Interviewer: The target is a PTS EIIA type-2 domain-containing protein, with this sequence: MALLDLLEEKIIKVPLESDNKTEVIREMVEVLSTAGKISNPESVIAAVLEREAMGSTGLDKGIAVPHAKTTEVNDLCVALGISNNGVDFDALDGEDSHLFFMIIAPPNQSSQHIQVLSEIAGIAKSSAFCRMLKNSENAKEVLELFLEE

The starting minibinder is: SKAGLPREERERLERRDRARSYLKFLFQLAGVMIDLFGISDETYEQIFDVILEEARGAEPEKEDLDRLIAQLRAAIARAKQ

This is the structural model for those sequences.
Amino acid sequence: MALLDLLEEKIIKVPLESDNKTEVIREMVEVLSTAGKISNPESVIAAVLEREAMGSTGLDKGIAVPHAKTTEVNDLCVALGISNNGVDFDALDGEDSHLFFMIIAPPNQSSQHIQVLSEIAGIAKSSAFCRMLKNSENAKEVLELFLEE
Amino acid sequence: SKAGLPREERERLERRDRARSYLKFLFQLAGVMIDLFGISDETYEQIFDVILEEARGAEPEKEDLDRLIAQLRAAIARAKQ
Repeated sequence: MALLDLLEEKIIKVPLESDNKTEVIREMVEVLSTAGKISNPESVIAAVLEREAMGSTGLDKGIAVPHAKTTEVNDLCVALGISNNGVDFDALDGEDSHLFFMIIAPPNQSSQHIQVLSEIAGIAKSSAFCRMLKNSENAKEVLELFLEE
Repeated sequence: SKAGLPREERERLERRDRARSYLKFLFQLAGVMIDLFGISDETYEQIFDVILEEARGAEPEKEDLDRLIAQLRAAIARAKQ
């Protein structure tokens, strides 16, 4: 299942309003909750924070992948958030994070959804595409970038 | 230092440096994949094939590669819990 198949305006938040790690995680889980993907947002927030405490999911290239495995979802859920100004997400390279791909998966999930991560790898390879995403003003612009590819 | 090198050699080193940066990112993302999907034969092969292909172009230093492998081993240890 490709990332574009999972993207829709209601799970894309541009710009993110939060300015620290904990608030970004809460904000992105609330995006999924408002979209009807999560019925227990506090439990999911706790799961993501628990995973984050084991080691930062702020990756290189201004990309973060906050994630958790939890029984609170029946299928893989993805949210995309963009912070134009950047957030200190304790990234592994010490830089601010701008592109946030939140992934919430049920336990024992089939590897059929690995394609989402391979597409994030493809995005990270294109500095031009990353720059266009970082400069987006709303969810519709983000979707248009993915459709133009 | 790349300063003062012929243009073609400078461009080759820049490509290598970009490849090294991307290889590092791929190891980081592999950790996420392991967290979410665990260690299956399919997952392991997909990670391994991509990493090997990119490593050829990156020509990583042994110490840097050892560090990246240690990160991946930590992700595997977390996934076994």

All structures and outcomes here are computed predictions, not experimental measurements.

The first candidate makes the substitution Q28M in the binder's first helix. How does it fare?

Designer: It ranks far lower than the start. Binder Gln28 lies against target Leu59, Asp60 and Leu92, hydrogen bonding to Asp60's side chain and backbone. Methionine still reaches the leucines but cannot supply those bonds, which probably explains the loss. The start remains the running best.

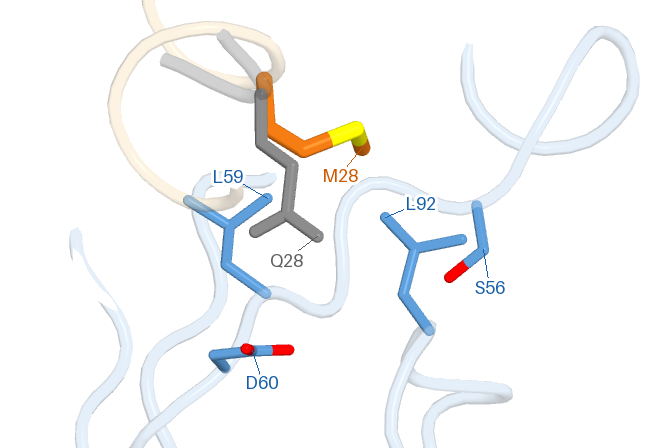
Q28M is shown with the old side chain in gray, the new one in orange, and target Leu59, Asp60 and Leu92 in blue. Here and below, any dashes link polar atoms that lie close in one sampled model; the text counts only contacts that most of the models share.

Interviewer: What about V50A, in the second helix?

Designer: Predicted binding is much stronger, making this the running best. Binder Val50 has no stable target contact, and alanine only grazes target Ile114 and Ser118. Nearby, however, binder Gln46 gains a hydrogen bond to target Ser111, and binder Ile47 meets target Ile114. The smaller side chain may let the helix settle closer, although binder Glu54 loses its salt bridge to target Lys125.

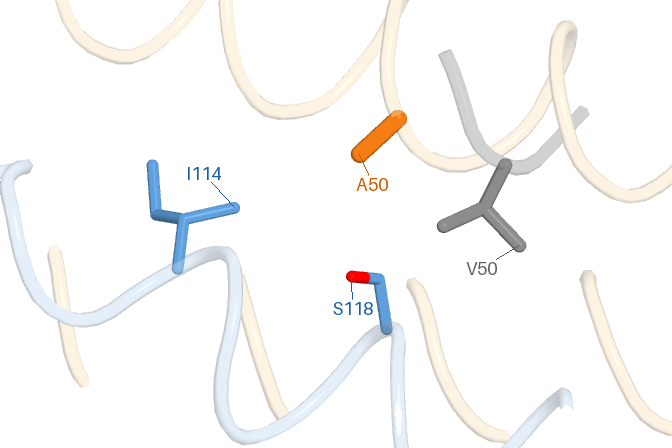
V50A appears beside target Ile114 and Ser118, with the old binder laid onto the new pose.

Interviewer: With Ala50 carried forward, what happens when Q28M is paired with F37N, at the first helix's end?

Designer: The pair is predicted to diminish binding sharply. Binder Met28 again lacks the hydrogen bonds to target Asp60. Binder Phe37 nestles against target His113, Ile114 and Leu117, whereas asparagine hydrogen bonds to target Gln109, Ser110 and His113. Giving up nonpolar contact may hurt, but Q28M is damaging alone, so F37N's share is unclear.

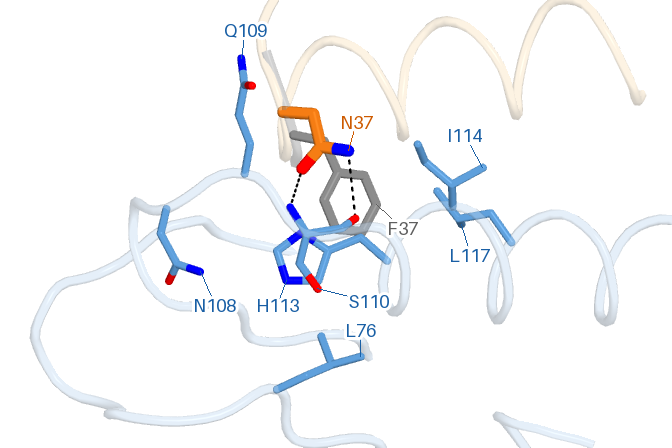
F37N is shown among target Gln109, Ser110, His113, Ile114 and Leu117.

Interviewer: And Y22W with F37W, both in the first helix?

Designer: That candidate ranks far below the running best. Binder Trp22 touches more of the target but lacks tyrosine's hydrogen bond to the backbone of target Ala121. Binder Trp37 gains a hydrogen bond to target His113 while losing target Ile114. The larger rings may fit poorly, though neither substitution can be blamed separately.

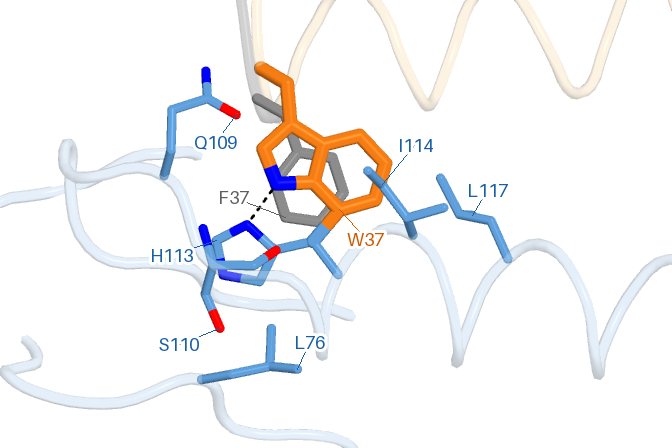
F37W is drawn with target Gln109, His113, Ile114 and Leu117.

Interviewer: How does E54W do, in the second helix?

Designer: Predicted binding is much weaker. Binder Glu54 rests against target Ala121, and tryptophan adds target Ser118. Elsewhere, hydrogen bonds disappear between binder Gln46 and target Ser111, and between binder Gly57's backbone and target Lys125. I infer that the bulky ring displaces the helix.

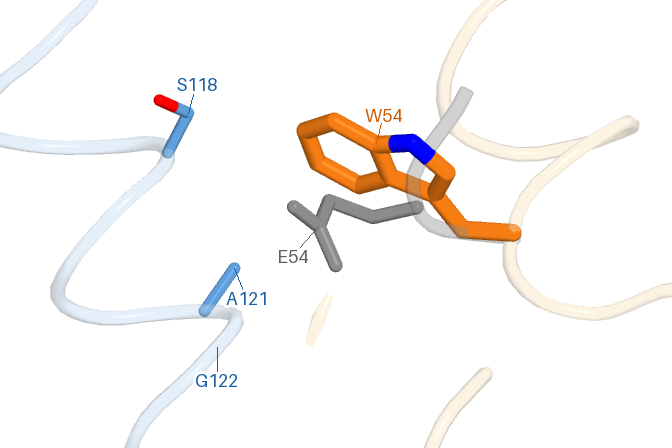
E54W is shown near target Ser118, Ala121 and Gly122.

Interviewer: Suppose E54K comes with L29P, in the first helix.

Designer: The candidate ranks far lower. In the running best, binder Leu29 touches target Leu117 and Ala121, and binder Glu54 also meets that alanine. The variant cannot be placed reliably, so there are no new contacts to interpret. Proline plausibly disrupts the helix, while lysine could be repelled by target Lys125.

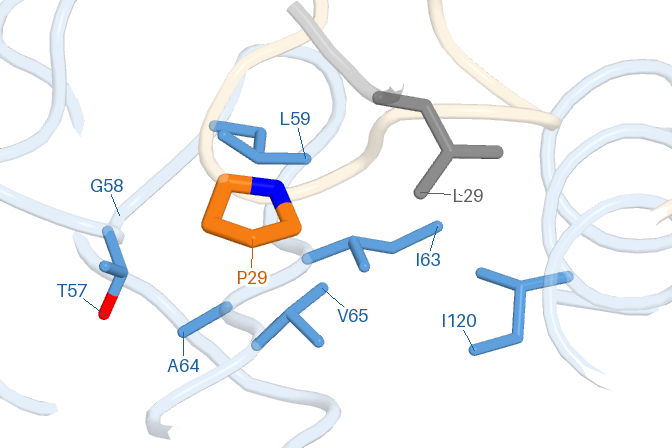
L29P is laid onto the earlier design's pose, near target Leu59, Ile63, Val65 and Ile120.

Interviewer: What do Y22D and L29M do together in the first helix?

Designer: They are predicted to diminish binding. Binder Asp22 forms a salt bridge with target Lys61 but gives up tyrosine's packing and hydrogen bond with target Ala121. Binder Met29 also leaves that alanine, keeping target Leu117 and adding target Leu59 and Ile120. The lost hold on Ala121 may outweigh these gains.

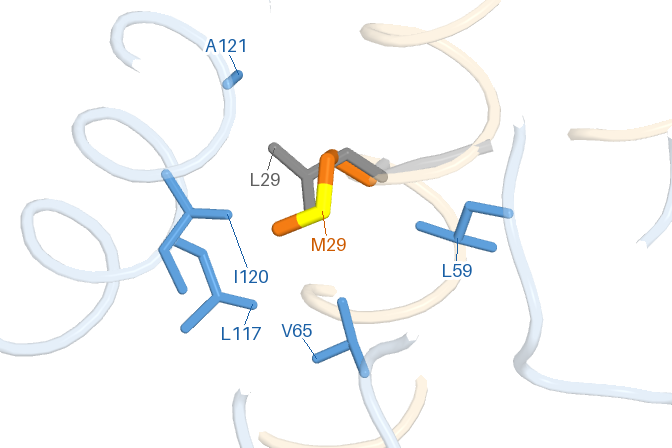
L29M appears among target Leu59, Leu117, Ile120 and Ala121.

Interviewer: Staying in that helix, what about L26F with F37A?

Designer: Predicted binding is far weaker. Binder Leu26 only brushes target Ala121, while phenylalanine there sits against both Ala121 and target Lys125. Binder Ala37 makes a backbone hydrogen bond to target Lys69 but abandons target His113, Ile114 and Leu117. Uncovering that largely nonpolar patch is a likely cost, though the pairing prevents a firm attribution.

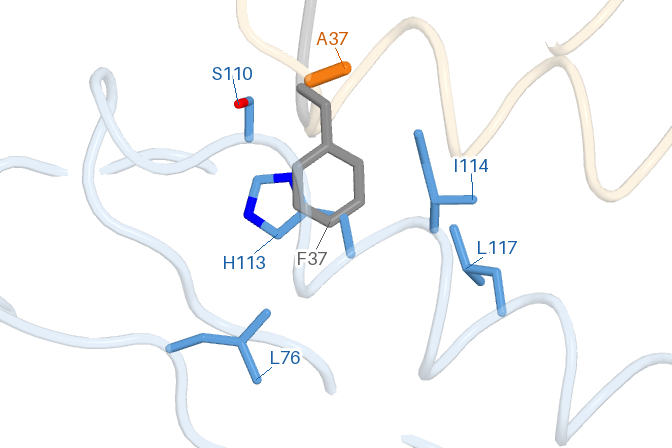
F37A is shown with target His113, Ile114 and Leu117.

Interviewer: How about Q28H with E42S, early in the second helix?

Designer: This one ranks lower. Binder His28 retains only target Leu92, losing glutamine's contact with target Leu59 and hydrogen bonds to target Asp60. Binder Glu42 hardly reaches target Ser111, and serine makes no lasting contact. The loss at Asp60 echoes Q28M, but E42S may contribute too.

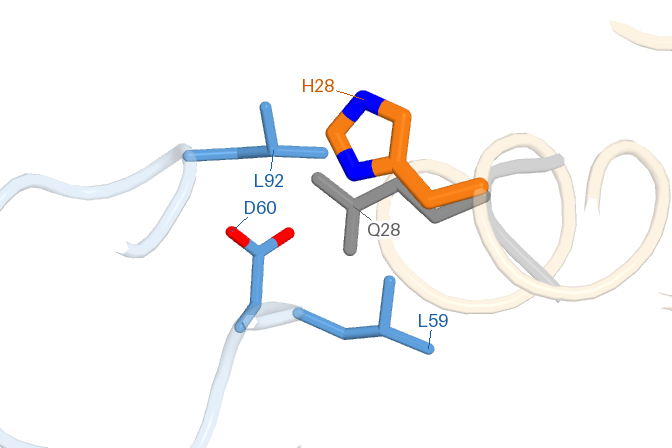
Q28H is drawn beside target Leu59, Asp60 and Leu92.

Interviewer: What follows from F25S in the first helix and E54G in the second?

Designer: Together they are predicted to diminish binding greatly. Binder Phe25 spans target Leu59, Asp60, Lys61, Ile63 and Ala124, whereas serine merely skims Asp60. Binder Gly54 loses the contact with target Ala121, and glycine generally makes helices less stable. Either change could matter, since both strip side-chain packing from the interface.

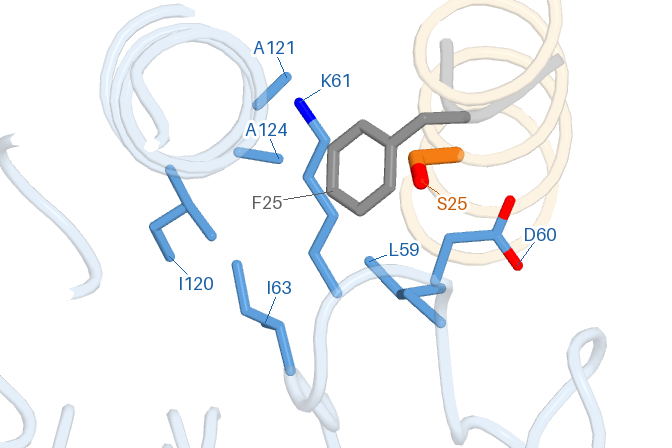
F25S appears among target Leu59, Asp60, Lys61, Ile63 and Ala124.

Interviewer: And Q46Y alone, in the second helix?

Designer: Predicted binding is weaker. Binder Gln46's hydrogen bond to target Ser111 gives way to glancing contacts with target Ser118 and Ala121, and binder Ile47 loses target Ile114. A slender polar side chain seems to suit this spot better than a large ring.

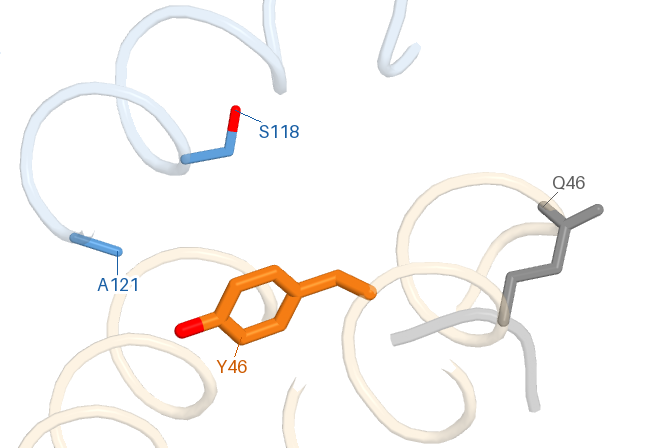
Q46Y is shown near target Ser118 and Ala121, with the old binder laid onto the new pose.

Interviewer: What about Y22E with G38S, in the loop after the first helix?

Designer: The pair ranks much lower. Binder Glu22, like aspartate there, gains a salt bridge to target Lys61 and loses target Ala121. Binder Ser38 adds a backbone hydrogen bond with target Gln109, where glycine has no regular contact. Those gains apparently cannot offset losing the tyrosine, glycine's flexibility, or both.

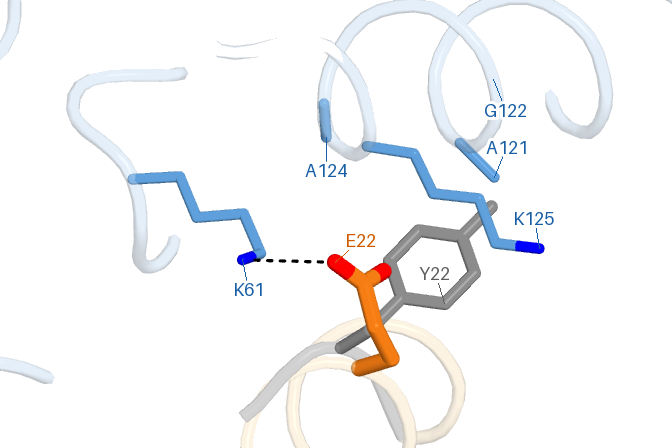
Y22E is drawn with target Lys61, Ala121 and Lys125.

Interviewer: How does D35E, in the first helix, compare?

Designer: It is predicted to diminish binding. Like binder Asp35, glutamate forms a salt bridge with target Arg51 and a hydrogen bond with target His67, but it no longer lies snugly against the histidine. Binder Val32 and Leu36 also lose target Leu117. With the charge unchanged, the extra length probably disturbs the fit.

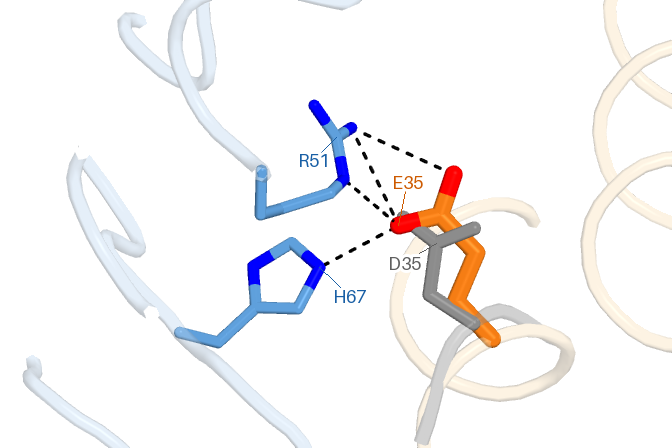
D35E appears beside target Arg51 and His67.

Interviewer: What does E42R do in the second helix?

Designer: It ranks lower. Binder Glu42 has only a faint contact with target Ser111, and arginine has no persistent one, so the local contacts do not explain this. The effect may be indirect, as binder Tyr22 and Gln46 lose their hydrogen bonds to the target.

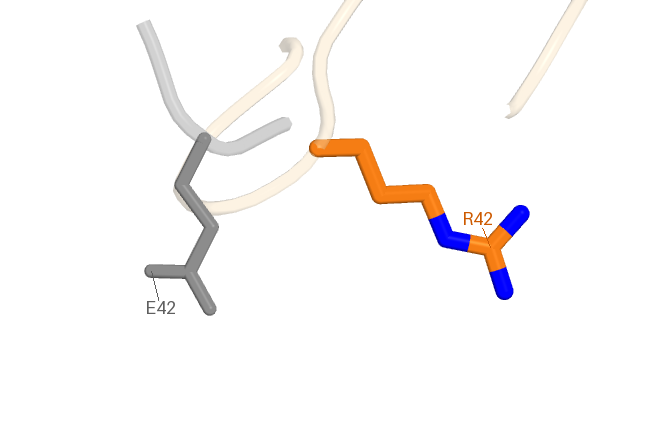
E42R is shown with the old binder laid onto the new pose and no target residue close enough to draw.

Interviewer: And I39N, in the loop after the first helix, with E54L?

Designer: This pair is predicted to boost binding and becomes the running best. Binder Ile39 makes no consistent contact, while asparagine lightly touches target Asn108 and Gln109. Binder Leu54 keeps glutamate's contact with target Ala121 and adds target Ser118. Tryptophan reaches the same residues, but here the hydrogen bonds from binder Gln46 and Gly57 survive. Leucine may fill the space without crowding it, although neither substitution is isolated.

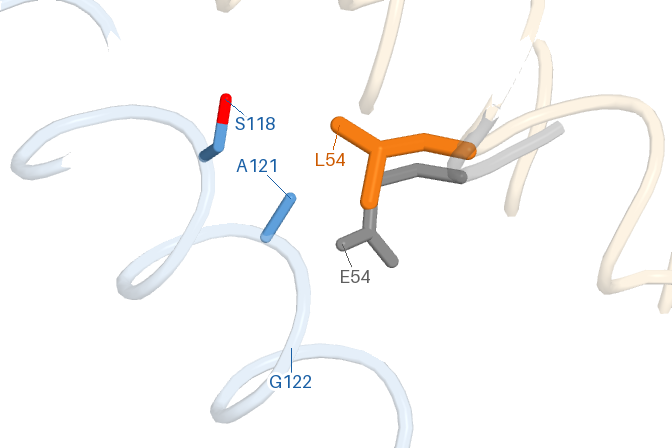
E54L is drawn near target Ser118, Ala121 and Gly122.

Interviewer: Carrying those forward, what about K24R in the first helix?

Designer: Predicted binding is about the same, so Lys24 stays in the binder. Both side chains form a salt bridge with target Asp60. Arginine adds packing there and a hydrogen bond to target Leu92's backbone without evident benefit, suggesting that the shared positive charge suffices.

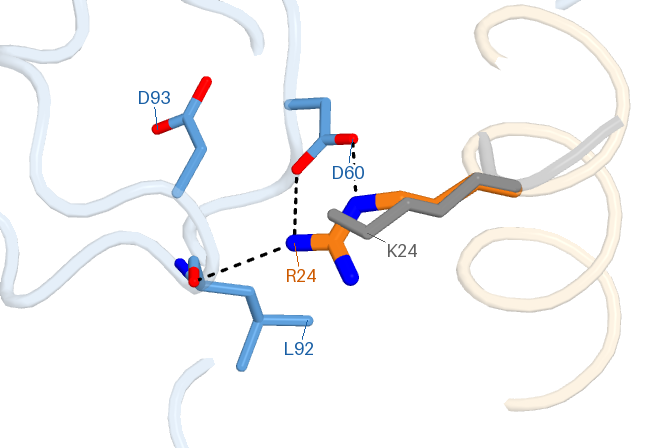
K24R appears with target Asp60, Leu92 and Asp93.

Interviewer: And S21T, in the same helix?

Designer: Its rank is essentially unchanged, and the running best keeps serine. Binder Ser21 hydrogen bonds to target Lys61, which threonine only grazes. That bond appears to contribute little.

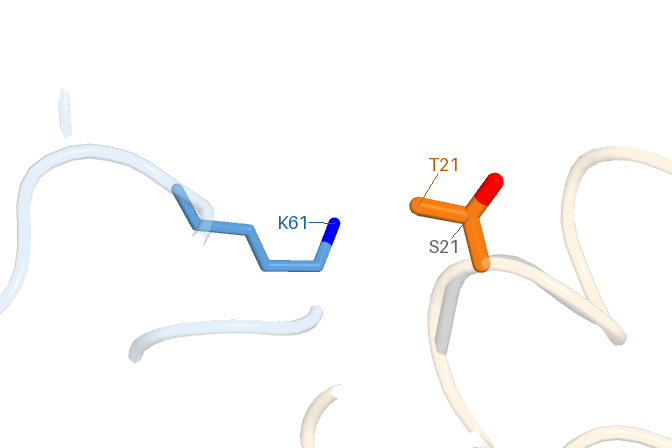
S21T is shown beside target Lys61.

Interviewer: Which design ranks highest overall?

Designer: The one carrying I39N, V50A and E54L, whose predicted binding is far stronger than the start's and whose interface is modelled confidently. Its sequence is: SKAGLPREERERLERRDRARSYLKFLFQLAGVMIDLFGNSDETYEQIFDAILELARGAEPEKEDLDRLIAQLRAAIARAKQ

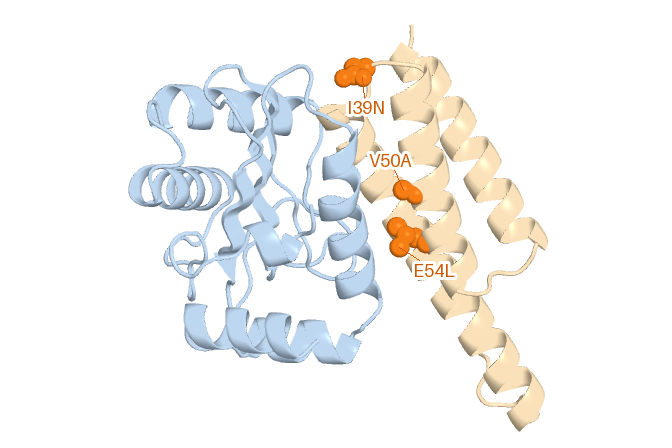
The whole final complex shows the target in pale blue and the binder in pale orange, with the I39N, V50A and E54L side chains as orange spheres.

Interviewer: What does this target want from a binder?

Designer: The predictions favor a first helix with a broad nonpolar face. Binder Phe25 covers target Leu59 and Ile63, while binder Leu29, Val32, Met33 and Phe37 surround target Leu117. Well-fitted polar groups border that face: binder Gln28 at target Asp60, the short binder Asp35 at target Arg51 and His67, and binder Tyr22 at target Ala121's backbone. Binder position 24 accepts lysine or arginine, and position 21 serine or threonine.

On the binder's second helix, they favor a small alanine at 50, glutamine at 46 and glutamate at 42, plus leucine at 54 together with asparagine at loop position 39.

They disfavor methionine at binder position 28, a longer acid at 35, arginine at 42 and bulky rings at 46 or 54. Proline at 29 and replacements for binder Tyr22, Phe25 or Phe37 also look best avoided, though that evidence comes only from paired substitutions.